Editing a nanobody against an FeS cluster biogenesis protein

The target is an FeS cluster biogenesis domain-containing protein from Chromatiales. Its site is a surface of strands and a loop, mixing hydrophobic and charged side chains.

Target sequence: MTDISLTEAAREWLAGNGGEVTLRLSARHGCCGGQAGVPVAEPGAPRKADGYAAREIDGVRVFVADDLGAGPYHIDVEGLFRWRRLVVEGEMGRV

Starting nanobody: QVQLVESGGGLVQAGASLRLSCAASGSILGGIIQLYGWYRQAPGKQRELVAAINVENGDTNYADSVKGRFTISRDRAKNMVYLQMNSLKPEDTAVYYCNFVEFGEGYVEHSWGQGTQVTVSS

Predicted complex (target, then binder):
């Protein structure tokens, strides 16, 4: 089971912003002699449910992409005042 | 990489006004959200966010301690960011830093200036 955690700040932000998050890999070009995927977190459910498994973590519904590694993945939120974005610390993957 | 150079600091009396400028140059990454911010750091205290402006739509936000006294603004054509500081108080004494931040997919990137000193005497 993929090891996932949320900071208290991310949990609170997500609770006030729909209570759902999608954790997936996003492709980065030109890295390391191949395609590299960085972990990203997006508020809300995925557009297509195929390839995701839903879990509840700290009252947040987390949609976990099947191609993520074992983790750990740490979801936090960064921003200035009301402008916020979810950030993920965790292992890169292949995409 | 964005480079930031602050100017306009100095020594003023309580109740005075001062305008800080931040000249921005260099290349952006093209992130989803781009913001300019002003931070300040007083001796012995942690750096605090004072004001921010959203590059795309010009929306602003302020710390409670400066609302109604400070105004952040931007001249897009000159790539300048300003902080108009009115009704200055001794507790506004600090080094003021300009900040640029981009939030993209999978990254957050900050750029900082070197700071400009503001000293408000009673």
């Amino acid at each position: 089971m993929t090891d996932i955690s949320l900071t208290e700040a991310a949990r609170e932000w997500l609770a006030g912003n729909g209570g759902e998050v999608t954790l997936r890999l996003s492709a980065r070009h030109g890295c390391c002699g191949g395609q590299a995927g960085v972990p990203v977190a997006e508020p809300g459910a995925p557009r297509k449910a195929d390839g995701y498994a839903a879990r509840e973590i700290d009252g947040v519904r987390v949609f976990v992409a099947d191609d993520l590694g074992a983790g750990p993945y740490h979801i936090d939120v960064e921003g200035l005042f009301r402008w916020r974005r979810l950030v993920v610390e965790g292992e890169m993957g292949r995409v | 990489q964005v480079q930031l150079v602050e100017s306009g600091g100095g020594l003023v009396q309580a109740g005075a006004s001062l305008r800080l400028s931040c000249a921005a140059s260099g290349s952006i990454l093209g992130g989803i959200i781009q913001l300019y911010g002003w931070y300040r750091q007083a001796p012995g205290k942690q750096r605090e966010l004072v004001a921010a402006i959203n590059v795309e739509n010009g929306d602003t936000n302020y710390a409670d301690s400066v609302k109604g006294r400070f105004t952040i603004s931007r001249d897009r054509a000159k790539n300048m960011v300003y902080l108009q500081m009115n009704s200055l108080k001794p507790e506004d004494t600090a080094v003021y830093y300009c900040n640029f931040v981009e939030f993209g997919e999978g990254y957050v990137e900050h750029s900082w200036g070197q700071g400009t000193q503001v000293t408000v005497s009673s």

At the outset, the binder's CDR1, CDR2 and framework gather around target L80, F81, R82 and W83, while CDR3 reaches from target L80 and R85 to R24 and S26. Numbering is sequential along each chain rather than by an antibody scheme. Every structure and binding verdict here comes from computation, not experiment.

1. Binder V101, in CDR3, rests against target L80. Do we expect V101I to keep, gain or lose binding? It is likely to lose binding. The variant cannot be placed reliably on the target, so we can only infer that the extra methylene crowds a snug contact.

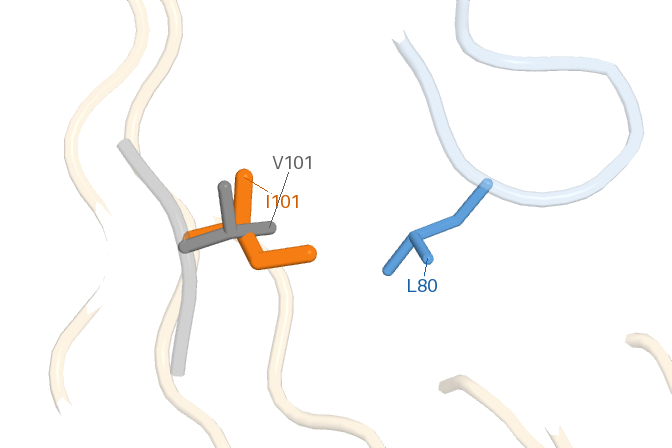
V101I beside target L80, with the old side chain gray, the new one orange and the target blue. Each close-up shows one of several predicted models, with close polar atoms joined by dashes; the text goes by what most predictions agree on, which may be fewer bonds.

2. Binder G106 grazes target V38 and V40. Is G106R worth making for tighter binding? No, it is predicted to bind far worse. No dependable arrangement emerges; perhaps CDR3 needs glycine's small size or backbone freedom here.

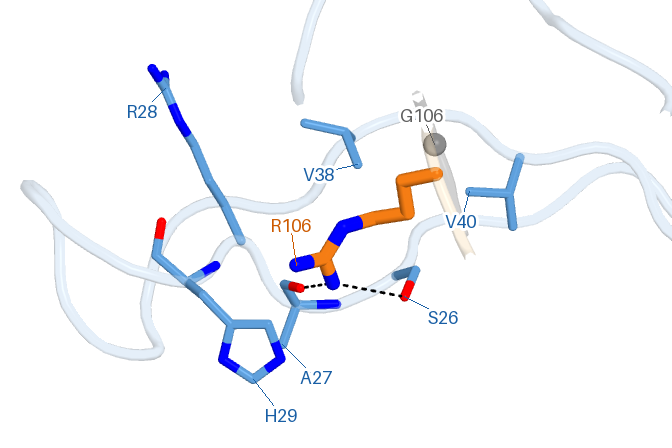
G106R with target S26, A27, R28, H29, V38 and V40.

3. Binder A52, in CDR2, nestles among target L80, F81 and W83. Does A52Y weaken or strengthen binding? It weakens predicted binding greatly and leaves the complex uncertain. A space that suits a methyl group probably cannot take an aromatic ring.

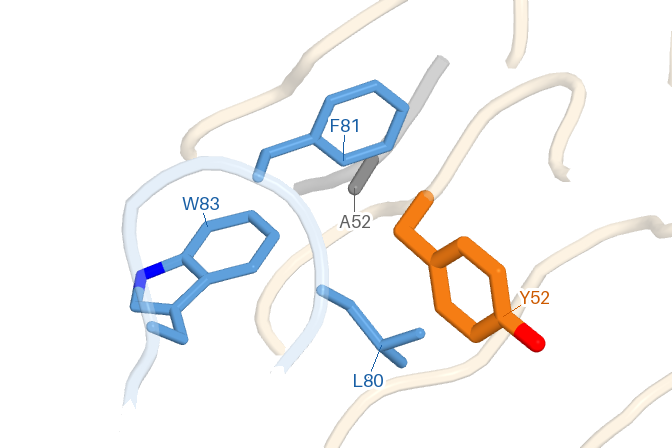
A52Y with target L80, F81 and W83.

4. Binder L35, in CDR1, lies against target L80 and W83. Should L35A keep, gain or lose binding? A large loss is expected. The model offers no trustworthy placement, but alanine presumably falls short of the hydrophobic surface that leucine covers.

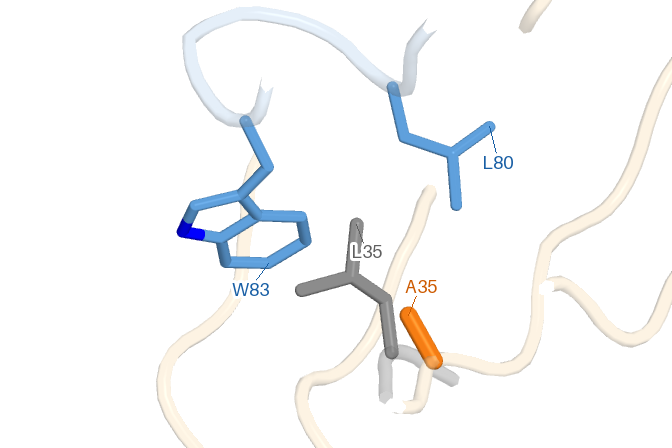
L35A with target L80 and W83.

5. Binder D59 forms a salt bridge with target R82, and binder Y107 brushes target R28. Would D59L+Y107L be worth synthesizing? No, modelled binding is far worse, with no clear docking position. Leucine cannot keep the salt bridge, a plausible cost, though either edit could be responsible.

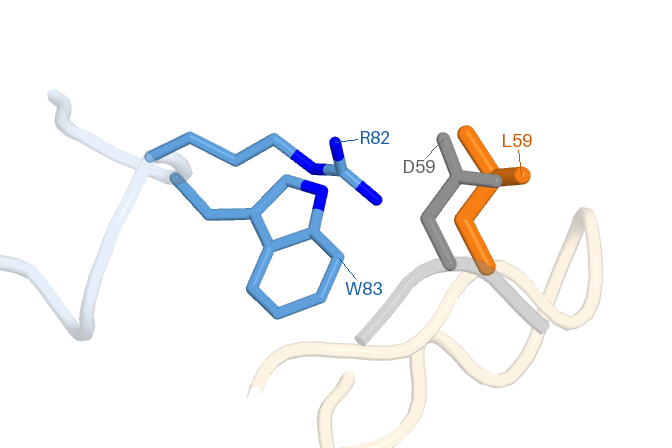
D59L with target R82 and W83.

6. Binder E105 makes a salt bridge to target R24, hydrogen-bonds to S26 and touches V40, close to the like charge of E42. Does E105P strengthen or weaken binding? It weakens it in the prediction. The new contacts are uncertain, but proline removes the carboxylate and restricts the backbone, and either change may matter.

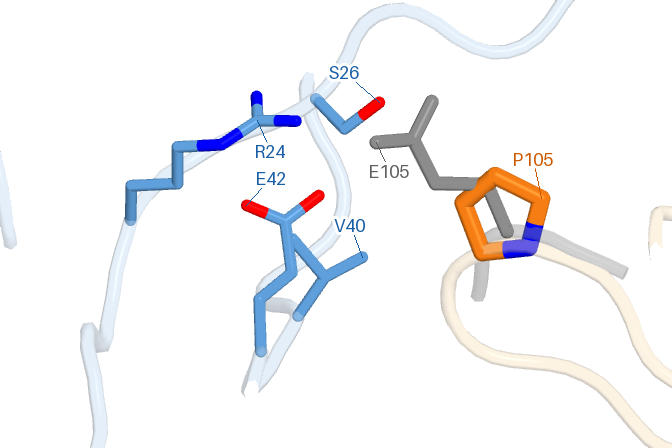
E105P with target R24, S26, V40 and E42.

7. Return to binder L35, on target L80 and W83, and binder D59, paired with target R82. What should L35V+D59M do to binding? Expect a large loss. With no reliable complex to inspect, we may suspect both valine's shorter reach and the missing charge, without separating them.

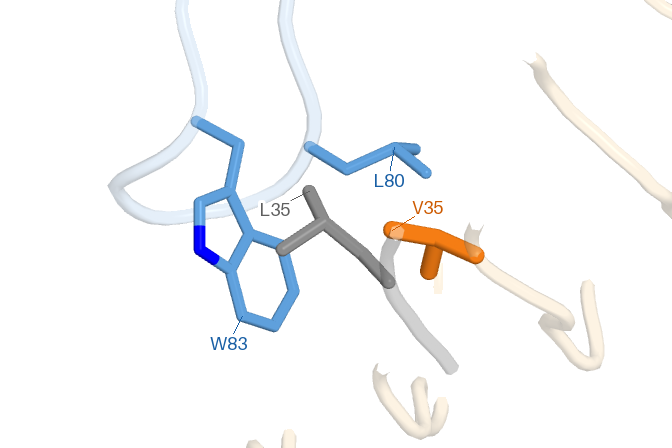
L35V with target L80 and W83.

8. Binder T60 just reaches target W83, while binder E105 engages target R24, S26 and V40. Is T60I+E105Q a route to tighter binding? No, it is predicted to bind far worse, and its placement is doubtful. Glutamine can hydrogen-bond but cannot form the salt bridge, which may explain the drop, although T60I could contribute.

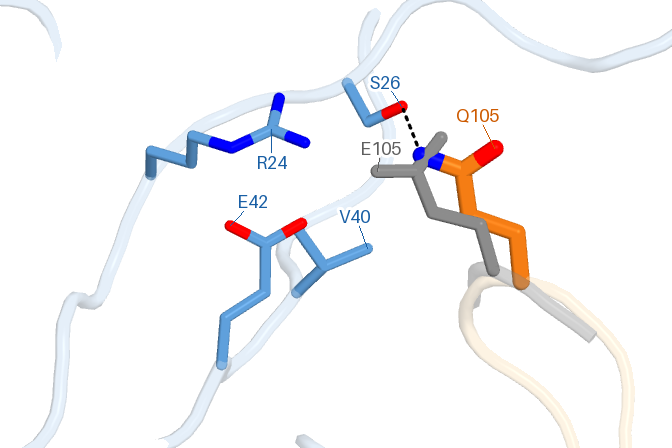
E105Q with target R24, S26, V40 and E42.

9. In the binder's CDR3, N99 skims target L80 and Y107 skims target R28. Does N99Y+Y107F weaken or strengthen binding? It strengthens predicted binding, and both edits pass into the current lead. Y99 and binder framework residue Y39 now press on target L80, binder V108 meets target V87, and F107 has no lasting contact. Fuller burial of L80 is a likely reason, though neither edit is tested alone.

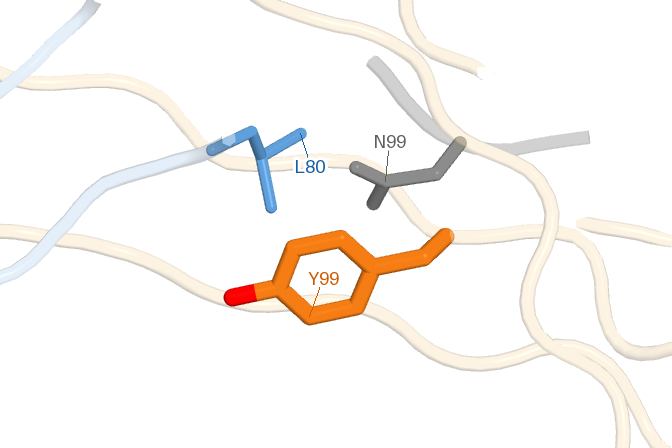
N99Y with target L80.

10. In the current lead, G106 lightly touches target V38, P39 and V40. Will G106Y keep, gain or lose binding? It is likely to lose binding. Yet the tyrosine contacts target S26, H29 and V38, and hydrogen-bonds to S26 and the backbone of A27. These contacts do not explain the loss; giving up glycine may strain the loop.

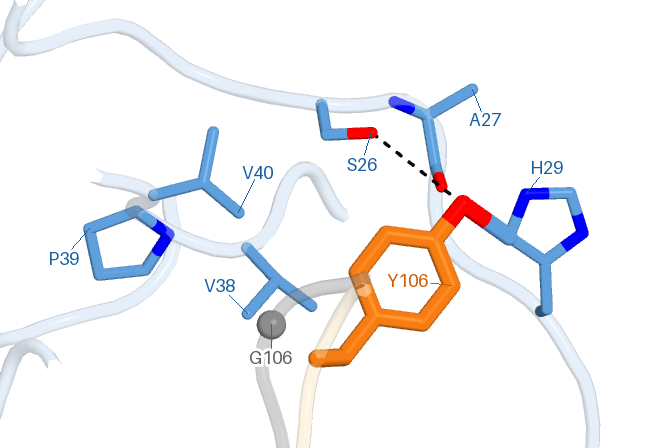
G106Y with target S26, A27, H29, V38, P39 and V40.

11. Binder I33, in CDR1, leans on target R85. Is I33L worth making? Yes, it is predicted to bind better, and it joins the current lead. L33 only brushes target W83 and R85, but neighboring binder I32 now settles against R85. The altered branching may help indirectly, by letting the loop sit differently.

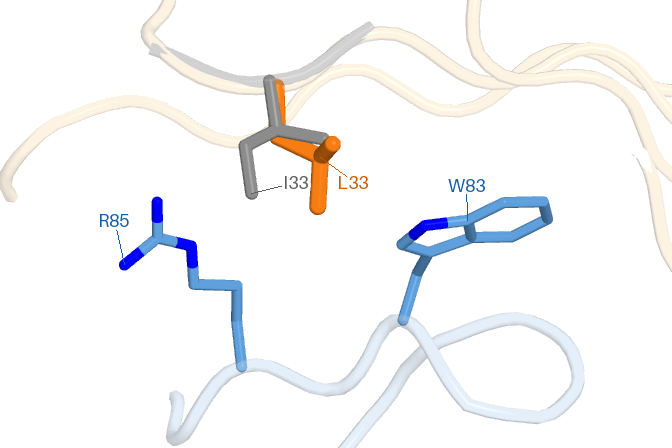
I33L with target W83 and R85.

12. Binder G104 has no consistent partner, and G106 grazes target R28, V38, P39 and V40. Does G104Q+G106F strengthen or weaken binding? It weakens modelled binding. Q104 finds no steady partner either, while F106 lies against target R28 and V38. Binder E105 loses its bonds to target R24 and S26, and binder F103 leaves target V87, suggesting that the added bulk shifts CDR3.

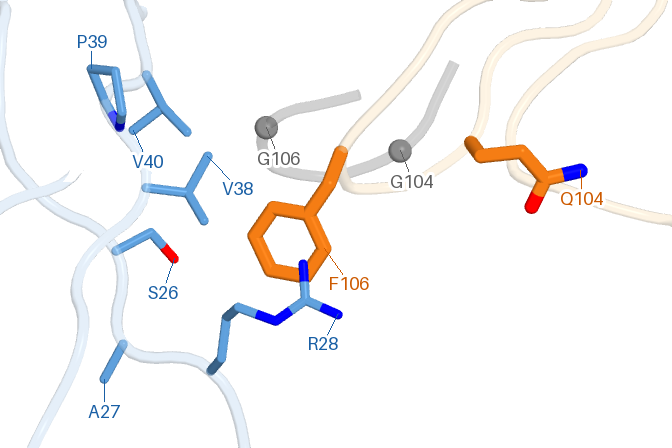
G104Q+G106F with target S26, A27, R28, V38, P39 and V40.

13. Binder F103 now spans target E78, G79, R85 and V87. Do we expect F103L to keep, gain or lose binding? A loss is predicted. Leucine retains only E78 and R85, and both the salt bridge from binder E105 to target R24 and a hydrogen bond from binder H110 to target E78 disappear. CDR1 gains contacts with target W83 and G79, apparently too little to replace a ring that may brace CDR3.

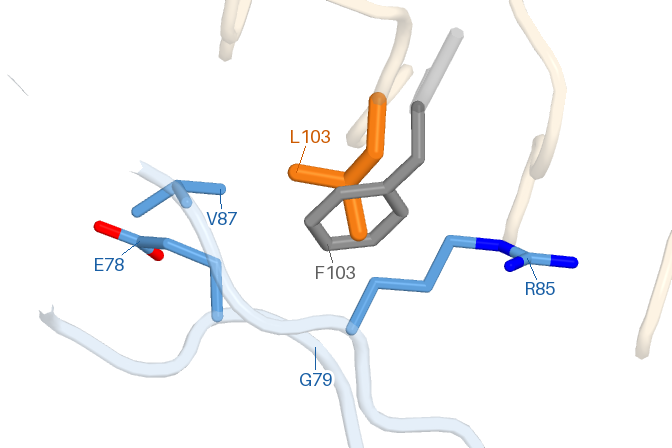
F103L with target E78, G79, R85 and V87.

14. Binder N61 sits against target F81 and W83, and binder Y99 against target L80. Does N61T+Y99R merit synthesis? No, it is expected to bind worse. T61 keeps those partners and adds a hydrogen bond to target R82, but R99 scarcely reaches L80. Binder Y39 and F103 also let go of target L80 and V87, respectively. Thinner hydrophobic cover seems the likelier cause, although the edits are not separated.

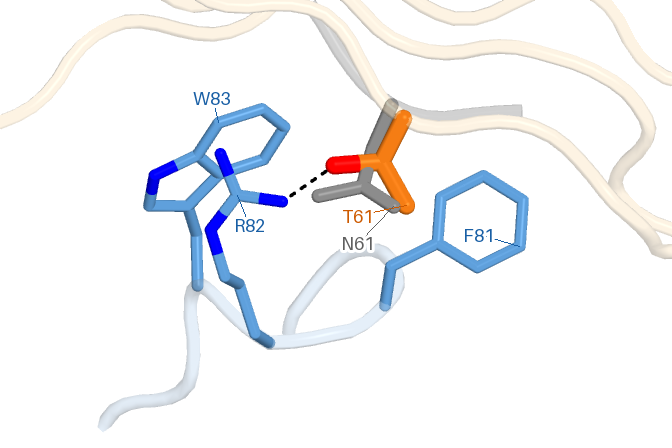
N61T with target F81, R82 and W83.

15. Binder L35 still covers target L80 and W83. Does L35D weaken or strengthen binding? It weakens computed binding. Aspartate touches the same residues, while binder N61 trades its contact with target W83 for a hydrogen bond to R82. The probable cost is stripping water from a charge placed against hydrophobic side chains.

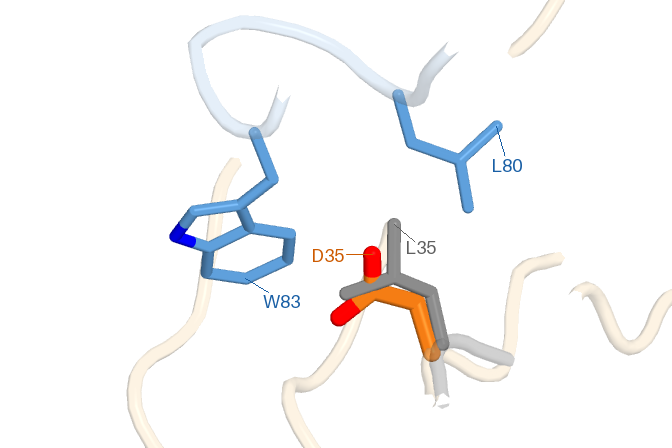
L35D with target L80 and W83.

16. Binder D59 pairs with target R82 and touches W83, while binder G106 skims target R28 and V38 through V40. Should D59V+G106Y keep, gain or lose binding? It is expected to lose binding. V59 keeps W83 but not the salt bridge, Y106 meets target R28 and H29, and binder F103 and E105 lose packing against target V87 and S26, respectively. G106Y is already unfavorable alone, so the share due to D59V is unclear.

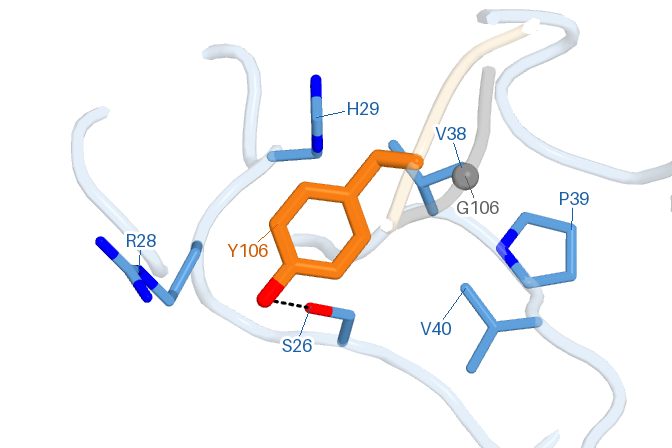
G106Y with target S26, R28, H29, V38, P39 and V40.

17. Binder Y36 just reaches target L80, and binder N61 rests on target F81 and W83. Is Y36W+N61E worth making for tighter binding? Probably not; predicted binding is about unchanged, so the current lead stays. W36 remains at the fringe of L80, while E61 keeps both aromatic partners and adds a salt bridge to target R82. That bridge may add little because binder D59 already pairs with the same arginine.

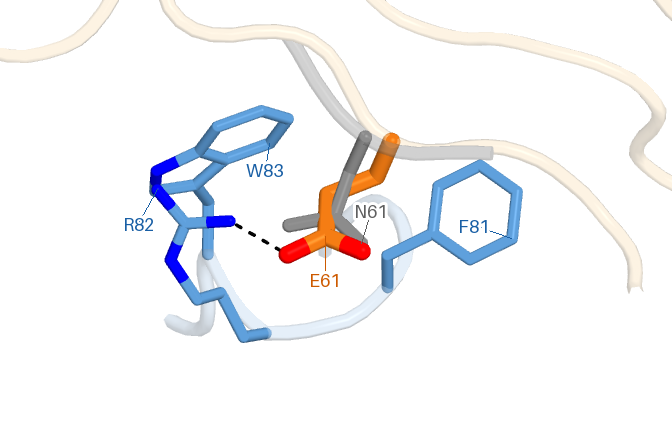
N61E with target F81, R82 and W83.

The best design overall carries I33L+N99Y+Y107F. It is predicted to bind far better than the start, with moderate confidence in the modelled interface.

Final sequence: QVQLVESGGGLVQAGASLRLSCAASGSILGGILQLYGWYRQAPGKQRELVAAINVENGDTNYADSVKGRFTISRDRAKNMVYLQMNSLKPEDTAVYYCYFVEFGEGFVEHSWGQGTQVTVSS

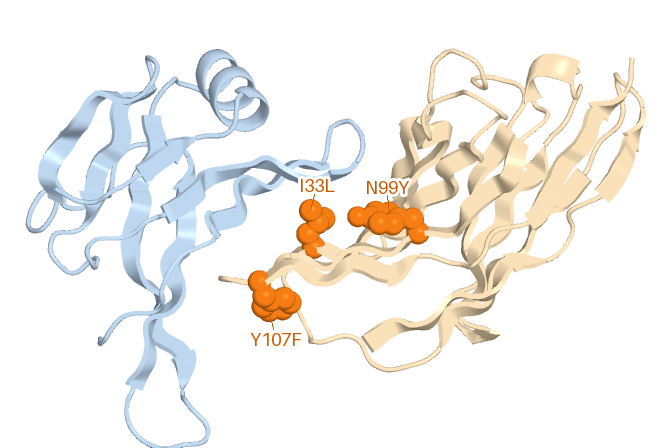
The final complex, with the target pale blue, the binder pale orange and the side chains that differ from the start as orange spheres.

So what does this target want? The predictions favor close hydrophobic cover over target L80, F81 and W83: on the binder, leucine at 35, a small alanine at 52, valine at 101, and tyrosine at 99, introduced together with phenylalanine at 107. Near target R85 and V87, they favor the ring of binder F103, with leucine at 33 apparently helping I32 reach R85. They also favor acidic binder residues at 105 and 59, facing target R24 and R82, though the case for 59 rests on paired edits.

The predictions argue against enlarging binder positions 52 or 101, shortening 35 or charging it, and replacing G106 with a bulky side chain, even one that makes new contacts.